Biochemist: An exposed loop proline, next to a methionine, marks this site on a fimbrial protein from Enterobacter cancerogenus. The binder is an antibody Fv, numbered sequentially along its heavy chain (HC) and light chain (LC).

The target reads: MGEVVFPEMAAPDLMLRGQSARAKLVISLKDCSGPTLKNGLRVTFSGSEEQALPGFLALDSGSTASGFAIGLETLAGTQVMFNRPAGATFALNPGSNELILNAWLQTVSGTRVMPGTFIATATATFEYL

The starting binder reads: VH: QVQLQQSRAELARPGASVKMSCKASGYGSTRHHLQWVKQRPGQALEWIGYIVIRYGVTKNNQKFKDKATLTADKSSSTAYMQLSSLTSDDSAVYYCARPGKKDEYWGQGTTLTVSS VL: DIVLTQSPAILSVTPGDSVSLSCRASQSIYDFVHWYQQRSHESPRLLITYASNLQSGIPSRFSGNGSGTDFTLNINSVETEDFGMYFCQQINSFPYTFGGGTKLEIK

A model of the two together, with the target as the first chain:
């Protein structure tokens, strides 16, 4: 299970900037082997989508913070949209691999950022290409 | 229906440790932040920290980092708080609470008395 | 840590009176203040979020206002069930902190 911990950021600062700093999402794969490794791996992410920000992950209902959603991008800066078949593609090596993505908090235009605690959850689906 | 049931009152001696519990029932409660709050008699509330039972994620008030240890058992949907190196200042009612946007739930409190 | 100072410490009133309780923050916290009621021997009860948002099930005689450093909880026509302690809490930054409280008691 991968976990991303965002640095603390005051709600007014997030509202002013529109986006948080990036935090790394690291997915570790062990014992990668077989003939399909040469074609790479697609990872797709599914979860509750933010209605005001298509392709962004909504906060879980247990969250008390509001006014933002979770974005995901490759290290090259290409957005990885939630609930979309494109996902992100990675090259694999035999043995152990680390798949790295950046996550950030994205404000919803016209909605005030409210401080509090938050959690968002998503499912990663892996497919050899 | 969400319900937070806390463990019974504790009587302890200085220097000892106690571990109190907060059982969270109701759909989705293990995925919410469960906060711990201290209240000495006739005094203000003090925020100790939170835990998310399902994930074991915690955050502690720096004031309590060496006093309070927050843990959880997801199979029983129960959060625990252990208080160590007890002194008379630890005598208080301790609450667990589940904040929420629409509804906030509080346990009934656990009274700790530390006496020499 | 952000310090919240509540005044007065004790407020003695007759049922039917209207009252205002003050909470002052040591720095600007915008409107990121919650108000709680605690009756004798009970757990705290959330009344108001974000300075002015009345919680479901709380009587409309309760209201809140303020921003920056000065916040007020208003109770129009105090009822006997309203006597007890009132606390403000800031949720601007960790650690969350509470005010010292105002005791609302019968005159």
């Amino acid at each position: 299970m991968g976990e991303v911990v965002f640095p603390e950021m005051a709600a007014p600062d997030l509202m002013l900037r529109g986006q948080s700093a990036r935090a790394k999402l690291v997915i570790s794969l062990k014992d990668c082997s077989g003939p399909t490794l040469k074609n790479g791996l697609r990872v797709t992410f599914s979860g509750s989508e933010e209605q005001a920000l298509p392709g962004f992950l909504a906060l879980d209902s247990g969250s008390t913070a509001s006014g933002f959603a979770i974005g995901l991008e490759t290290l090259a800066g290409t957005q990885v949209m939630f609930n979309r078949p494109a996902g992100a593609t990675f090259a694999l090596n035999p043995g152990s691999n680390e798949l790295i993505l950046n996550a950030w908090l994205q404000t919803v235009s016209g909605t005030r950022v409210m401080p509090g605690t938050f959690i968002a959850t998503a499912t990663a689906t892996f497919e050899y290409l | 229906q969400v319900q937070l049931q806390q463990s019974r009152a504790e009587l302890a001696r200085p220097g000892a440790s106690v571990k109190m519990s907060c059982k969270a029932s109701g759909y989705g409660s293990t995925r919410h932040h469960l906060q711990w709050v201290k209240q000495r008699p006739g005094q203000a509330l003090e925020w100790i920290g939170y835990i998310v039972i399902r994930y074991g994620v915690t955050k502690n008030n720096q004031k309590f980092k060496d006093k309070a240890t927050l843990t959880a058992d997801k199979s029983s949907s129960t959060a625990y708080m252990q208080l160590s190196s007890l002194t008379s200042d630890d005598s208080a009612v301790y609450y667990c609470a589940r904040p929420g946007k629409k509804d906030e739930y509080w346990g009934q409190g656990t009274t700790l008395t530390v006496s020499s | 840590d952000i310090v919240l100072t509540q005044s007065p410490a004790i407020l003695s009133v007759t049922p039917g009176d209207s009252v205002s309780l003050s909470c002052r923050a040591s720095q600007s916290i915008y409107d990121f203040v919650h108000w709680y009621q605690q009756r004798s021997h009970e757990s705290p009860r959330l009344l108001i979020t974000y300075a002015s948002n009345l919680q479901s099930g709380i009587p409309s005689r309760f209201s809140g206002n303020g921003s920056g450093t000065d916040f007020t909880l208003n109770i129009n026509s105090v009822e006997t069930e309203d006597f007890g302690m009132y606390f403000c809490q800031q949720i601007n930054s960790f650690p969350y902190t509470f005010g010292g409280g105002t005791k609302l008691e019968i005159k």

Structural biologist: That proline is Pro115. All structures and binding effects here are computed, with no experimental measurements behind them. Each variant is compared with its parent, the best design so far, and residues without HC or LC belong to the target.

Biochemist: Lysine in place of HC Arg31, phenylalanine in place of HC His33 and arginine in place of HC Lys101: good idea or bad?

Structural biologist: Good; predicted affinity rises, and this becomes the parent. In CDR-H1, HC Phe33 loses histidine's hydrogen bond to Thr117 but still lies against Thr117, Phe118 and Ile119, a largely nonpolar patch. HC Lys31 stays peripheral. In CDR-H3, HC Arg101 keeps lysine's contact with Thr64 and adds hydrogen bonds to the Ser63 and Ala65 backbone. These may help, but no substitution is tested alone.

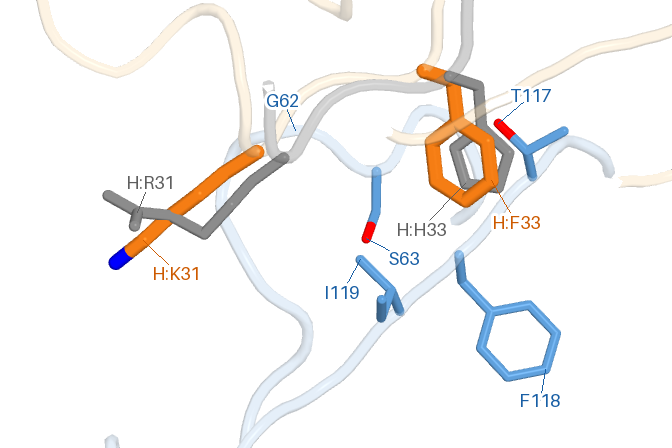
Phenylalanine in place of HC His33 and lysine in place of HC Arg31, near Gly62, Thr117 and Ile119, with old side chains gray, new ones orange and target residues blue. The close-ups each come from a single predicted structure, whose polar contacts are dashed; the discussion ignores those that don't recur across predictions.

Biochemist: Imagine only arginine in place of HC His32. How does affinity compare?

Structural biologist: It is predicted to be lower. Either side chain rests against Gly62. HC Lys59 gains a salt bridge to Glu8, while HC Arg101 stops packing against Ser63, so the longer residue may disturb its neighbours.

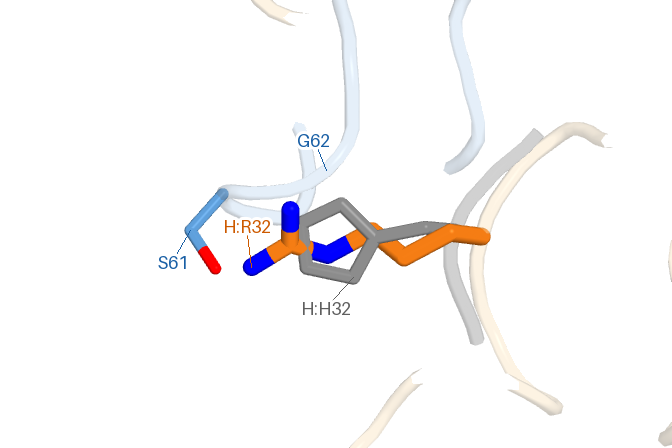
Arginine in place of HC His32, beside Ser61 and Gly62.

Biochemist: What does phenylalanine in place of HC Arg101 do to affinity?

Structural biologist: It sharply reduces predicted affinity, and no reliable docking emerges. Arginine donates hydrogen bonds to the Ser63 and Ala65 backbone. A phenyl ring cannot, which probably makes it a poor partner for this polar loop.

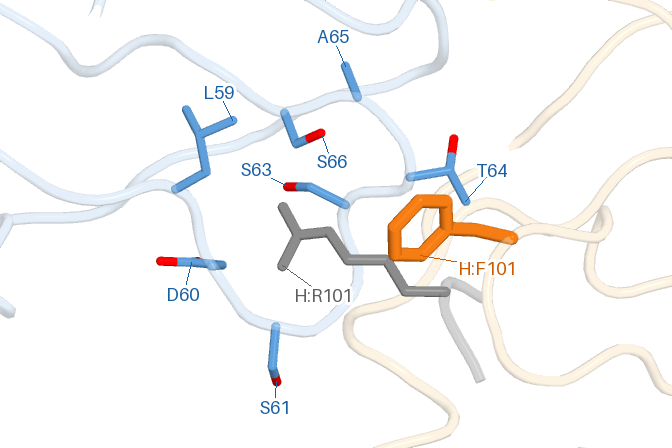
Phenylalanine in place of HC Arg101, laid onto the parent's pose near Ser63, Thr64 and Ala65.

Biochemist: How do glycine in place of LC Ser93 and leucine in place of LC Tyr96 affect the bound state?

Structural biologist: It is strongly destabilised in the model, leaving the pose uncertain. These CDR-L3 residues only graze the target in the parent, serine at Glu8 and tyrosine at Gly116 and Thr117. Such slight contacts don't explain the drop, though glycine might loosen the loop.

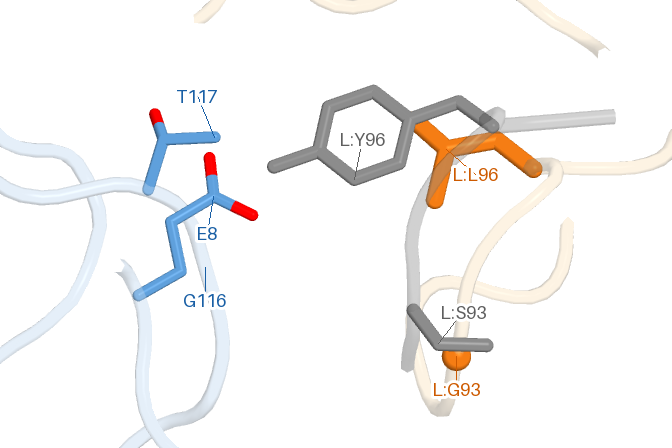
Glycine in place of LC Ser93 and leucine in place of LC Tyr96, near Glu8, Gly116 and Thr117.

Biochemist: Is asparagine in place of LC Tyr30 a good idea?

Structural biologist: Neither good nor bad; predicted binding holds about steady, and the parent stays. This CDR-L1 position trades ring packing on Pro12 for a hydrogen bond to Arg112, apparently an even exchange.

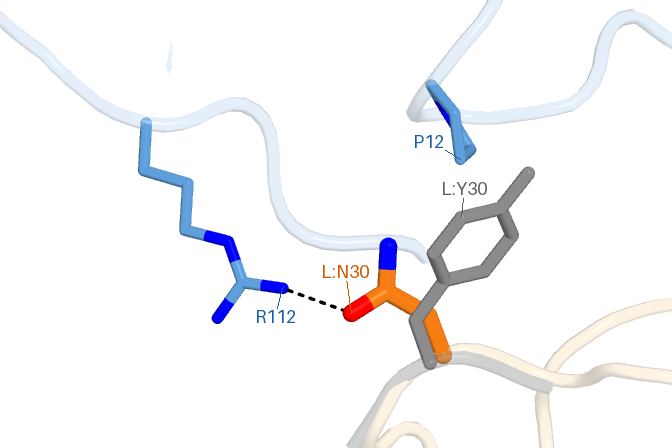
Asparagine in place of LC Tyr30, with Pro12 and Arg112.

Biochemist: Suppose we have tyrosine in place of LC Phe32 and tryptophan in place of LC Ile91. How does that compare?

Structural biologist: Expected affinity is far lower, with no dependable pose. Both original residues pack against Pro115, and the phenylalanine also meets Ala11, Pro12 and Arg112. Enlarging both may crowd the proline, though either could be responsible.

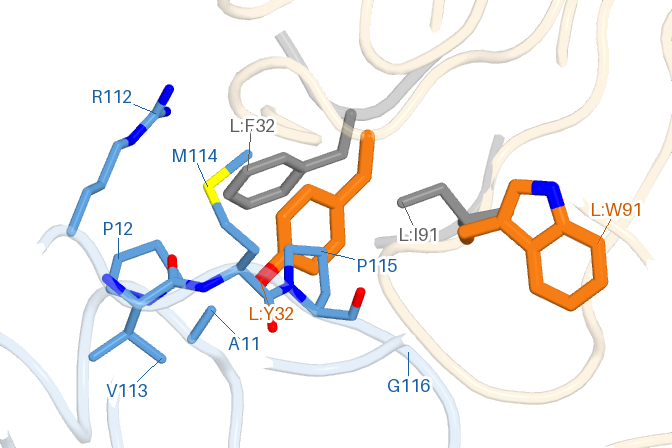
Tyrosine in place of LC Phe32 and tryptophan in place of LC Ile91, laid onto the parent's pose around Pro12, Arg112 and Pro115.

Biochemist: What do leucine in place of HC Gly100 and serine in place of LC Asp31 do?

Structural biologist: They cut predicted affinity steeply, and the binder cannot be placed with confidence. Serine lacks the charge for aspartate's salt bridge to Arg112, while leucine adds bulk where glycine just brushes Thr64. Either could hurt.

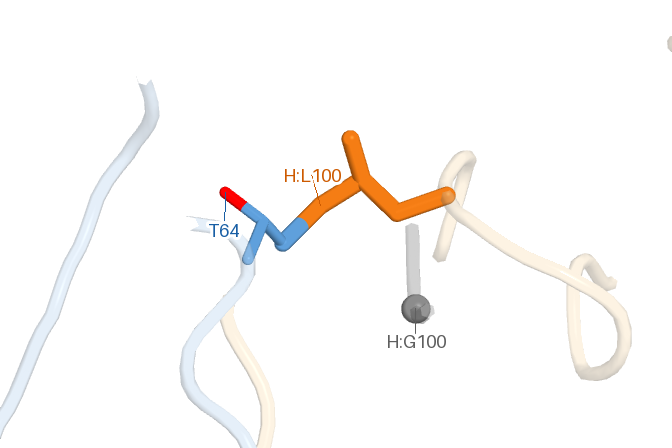
Leucine in place of HC Gly100, beside Thr64.

Biochemist: And the impact of threonine in place of HC His32, asparagine in place of LC Asp31 and phenylalanine in place of LC Ser93?

Structural biologist: The modelled complex is greatly destabilised, again without a trustworthy arrangement. The histidine that rests on Gly62 is gone, a large ring replaces a serine near Glu8, and the partner of Arg112 becomes neutral. Losing that charge is a recurring suspect, but is never isolated.

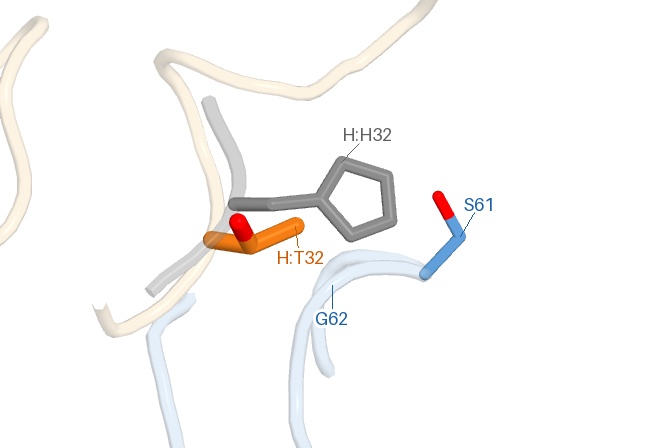
Threonine in place of HC His32, near Ser61 and Gly62.

Biochemist: Lysine in place of LC Tyr30 with glutamate in place of LC Asp31: good or bad?

Structural biologist: Good; computed affinity rises, giving a new parent. The longer acid keeps the Arg112 salt bridge, while lysine gives up Pro12 and only skims Arg112. LC Phe32 leaves Ala11 and Pro12, and LC Phe94 leaves Thr117. Meanwhile, in CDR-H2, HC Tyr50 gains a hydrogen bond to Glu8, and HC Tyr55 one to Glu3. The benefit may come from this wider resettling.

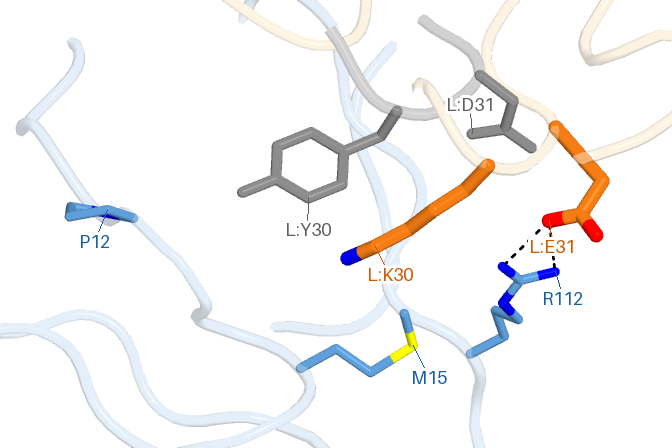
Lysine in place of LC Tyr30 and glutamate in place of LC Asp31, near Pro12, Met15 and Arg112.

Biochemist: Picture arginine in place of HC Tyr50, arginine in place of LC Glu31 and threonine in place of LC Ile91. Where does affinity land?

Structural biologist: Far below the parent's, by prediction, and the docking is unresolved. A positive charge replaces the acid facing Arg112, the tyrosine contacting Glu8 and Thr117 disappears, and a smaller, polar residue replaces the isoleucine against Pro115. All are plausible costs.

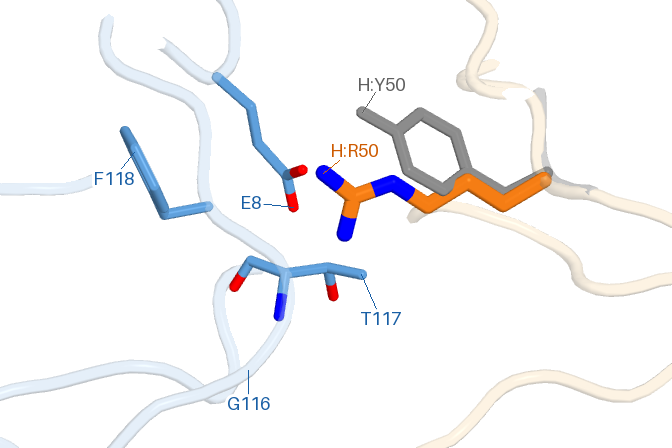
Arginine in place of HC Tyr50, laid onto the parent's pose near Glu8 and Thr117.

Biochemist: What does lysine in place of HC Tyr50 do on its own?

Structural biologist: It greatly reduces predicted affinity. Lysine forms a salt bridge with Glu8 and still meets Thr117, but tyrosine's packing on Glu8 is lost, as is that of LC Phe94. A charge pair apparently cannot replace a ring that both packs and hydrogen-bonds.

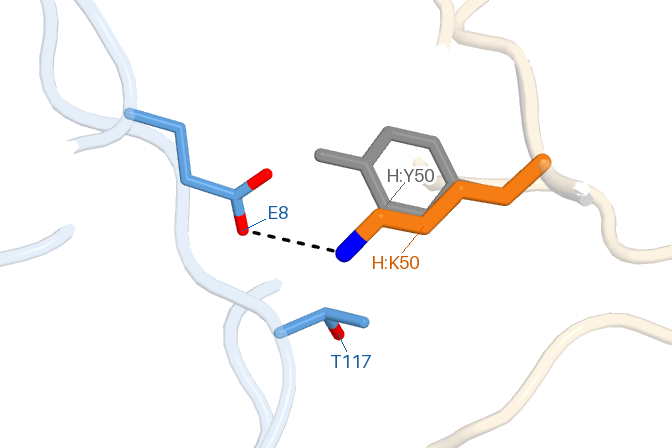
Lysine in place of HC Tyr50, with Glu8 and Thr117.

Biochemist: How would you characterise lysine in place of LC Tyr96?

Structural biologist: The bound state is predicted to be stabilised, and this becomes the parent. Tyrosine grazes Gly116 and Thr117, and lysine only Thr117, so the effect looks indirect. HC Phe33 now reaches Gly62 and HC Lys59 forms a salt bridge with Glu8, although LC Phe94 loses its contact with that glutamate.

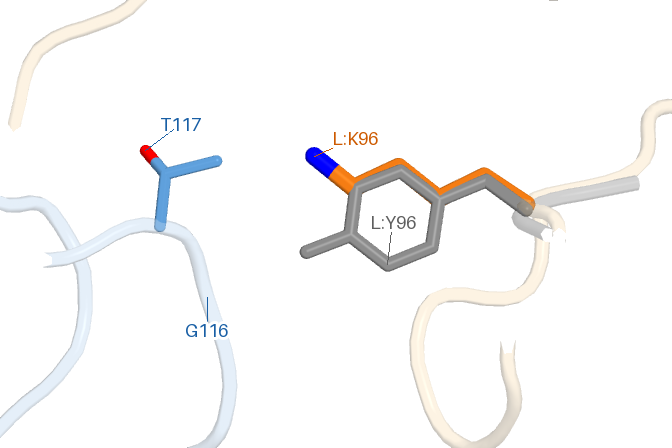
Lysine in place of LC Tyr96, near Gly116 and Thr117.

Biochemist: Asparagine in place of HC Lys59: good idea or bad?

Structural biologist: Bad; predicted binding drops a long way. The short, neutral amide hardly reaches Glu8, and the salt bridge disappears. HC Arg101 gains packing on Thr64, seemingly too little to compensate.

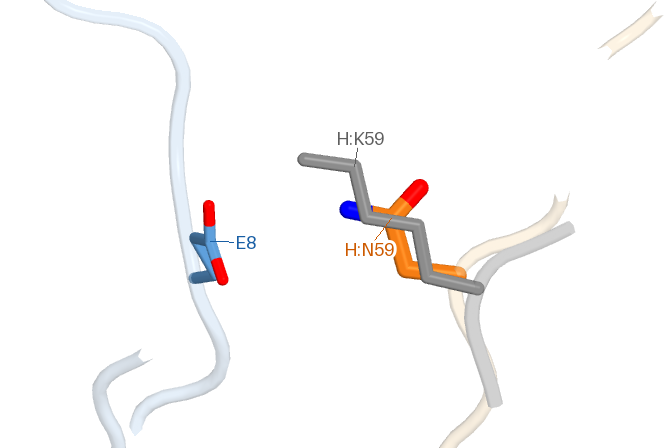
Asparagine in place of HC Lys59, beside Glu8.

Biochemist: Imagine phenylalanine in place of HC Val52, tyrosine in place of LC Phe32 and leucine in place of LC Tyr50. How does that compare?

Structural biologist: Modelled affinity is much lower. HC Phe52 packs more closely on Ile119, and LC Tyr32 trades Met114 contact for a hydrogen bond to the Val113 backbone. But LC Leu50, in CDR-L2, keeps only Met114, losing tyrosine's packing and backbone hydrogen bond at Pro115. LC Ile91 also leaves that proline, and the HC Lys59 salt bridge breaks. These losses probably outweigh the gains.

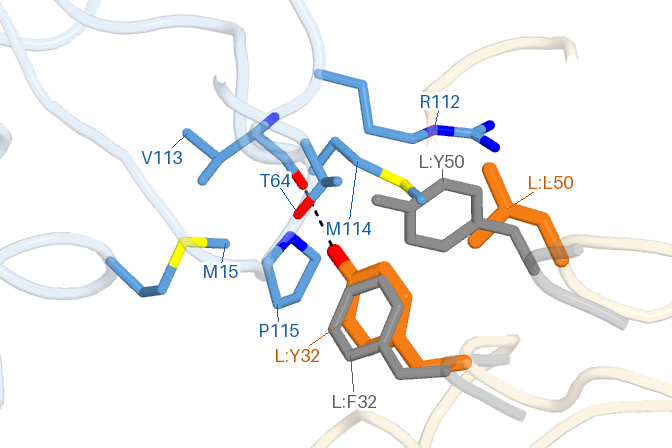
Tyrosine in place of LC Phe32 and leucine in place of LC Tyr50, around Val113, Met114 and Pro115.

Biochemist: Which design comes out best overall?

Structural biologist: The one carrying HC Lys31, Phe33 and Arg101 with LC Lys30, Glu31 and Lys96. Its predicted binding is far better than the start's, with a confidently modelled interface.

Its sequence is: VH: QVQLQQSRAELARPGASVKMSCKASGYGSTKHFLQWVKQRPGQALEWIGYIVIRYGVTKNNQKFKDKATLTADKSSSTAYMQLSSLTSDDSAVYYCARPGRKDEYWGQGTTLTVSS VL: DIVLTQSPAILSVTPGDSVSLSCRASQSIKEFVHWYQQRSHESPRLLITYASNLQSGIPSRFSGNGSGTDFTLNINSVETEDFGMYFCQQINSFPKTFGGGTKLEIK

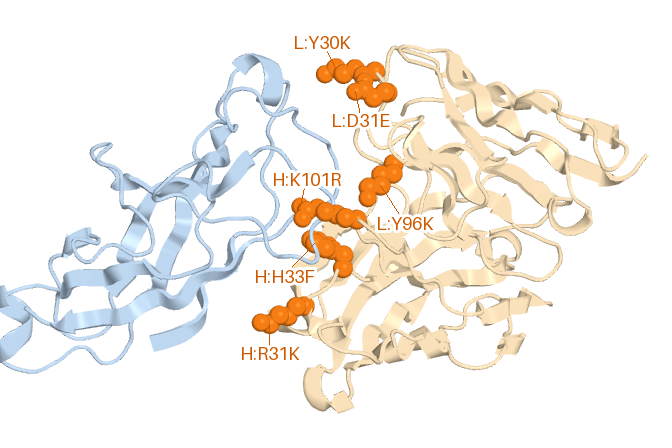
The whole final complex, with the target pale blue, the binder pale orange and side chains that differ from the start as orange spheres.

Biochemist: So what does this target want?

Structural biologist: The predictions favor nonpolar packing bordered by matched polar contacts. LC Phe32, Tyr50 and Ile91 surround Pro115, while HC Phe33 covers Thr117 to Ile119. Glu8 is best served by an aromatic hydrogen-bond donor at HC 50 and a long positive side chain at HC 59. The Ser63 loop suits arginine at HC 101, and Arg112 appears to prefer an acid at LC 31. HC Arg54 and Tyr55 engage Glu3, though neither is varied. LC 30 tolerates polar replacements, and LC 96 favors lysine over tyrosine.

The predictions argue against phenylalanine at HC 101, arginine at HC 32, lysine at HC 50 and asparagine at HC 59. More tentatively, since the evidence comes from combined substitutions, they discourage removing the acid at LC 31 or reshaping the side chains around Pro115.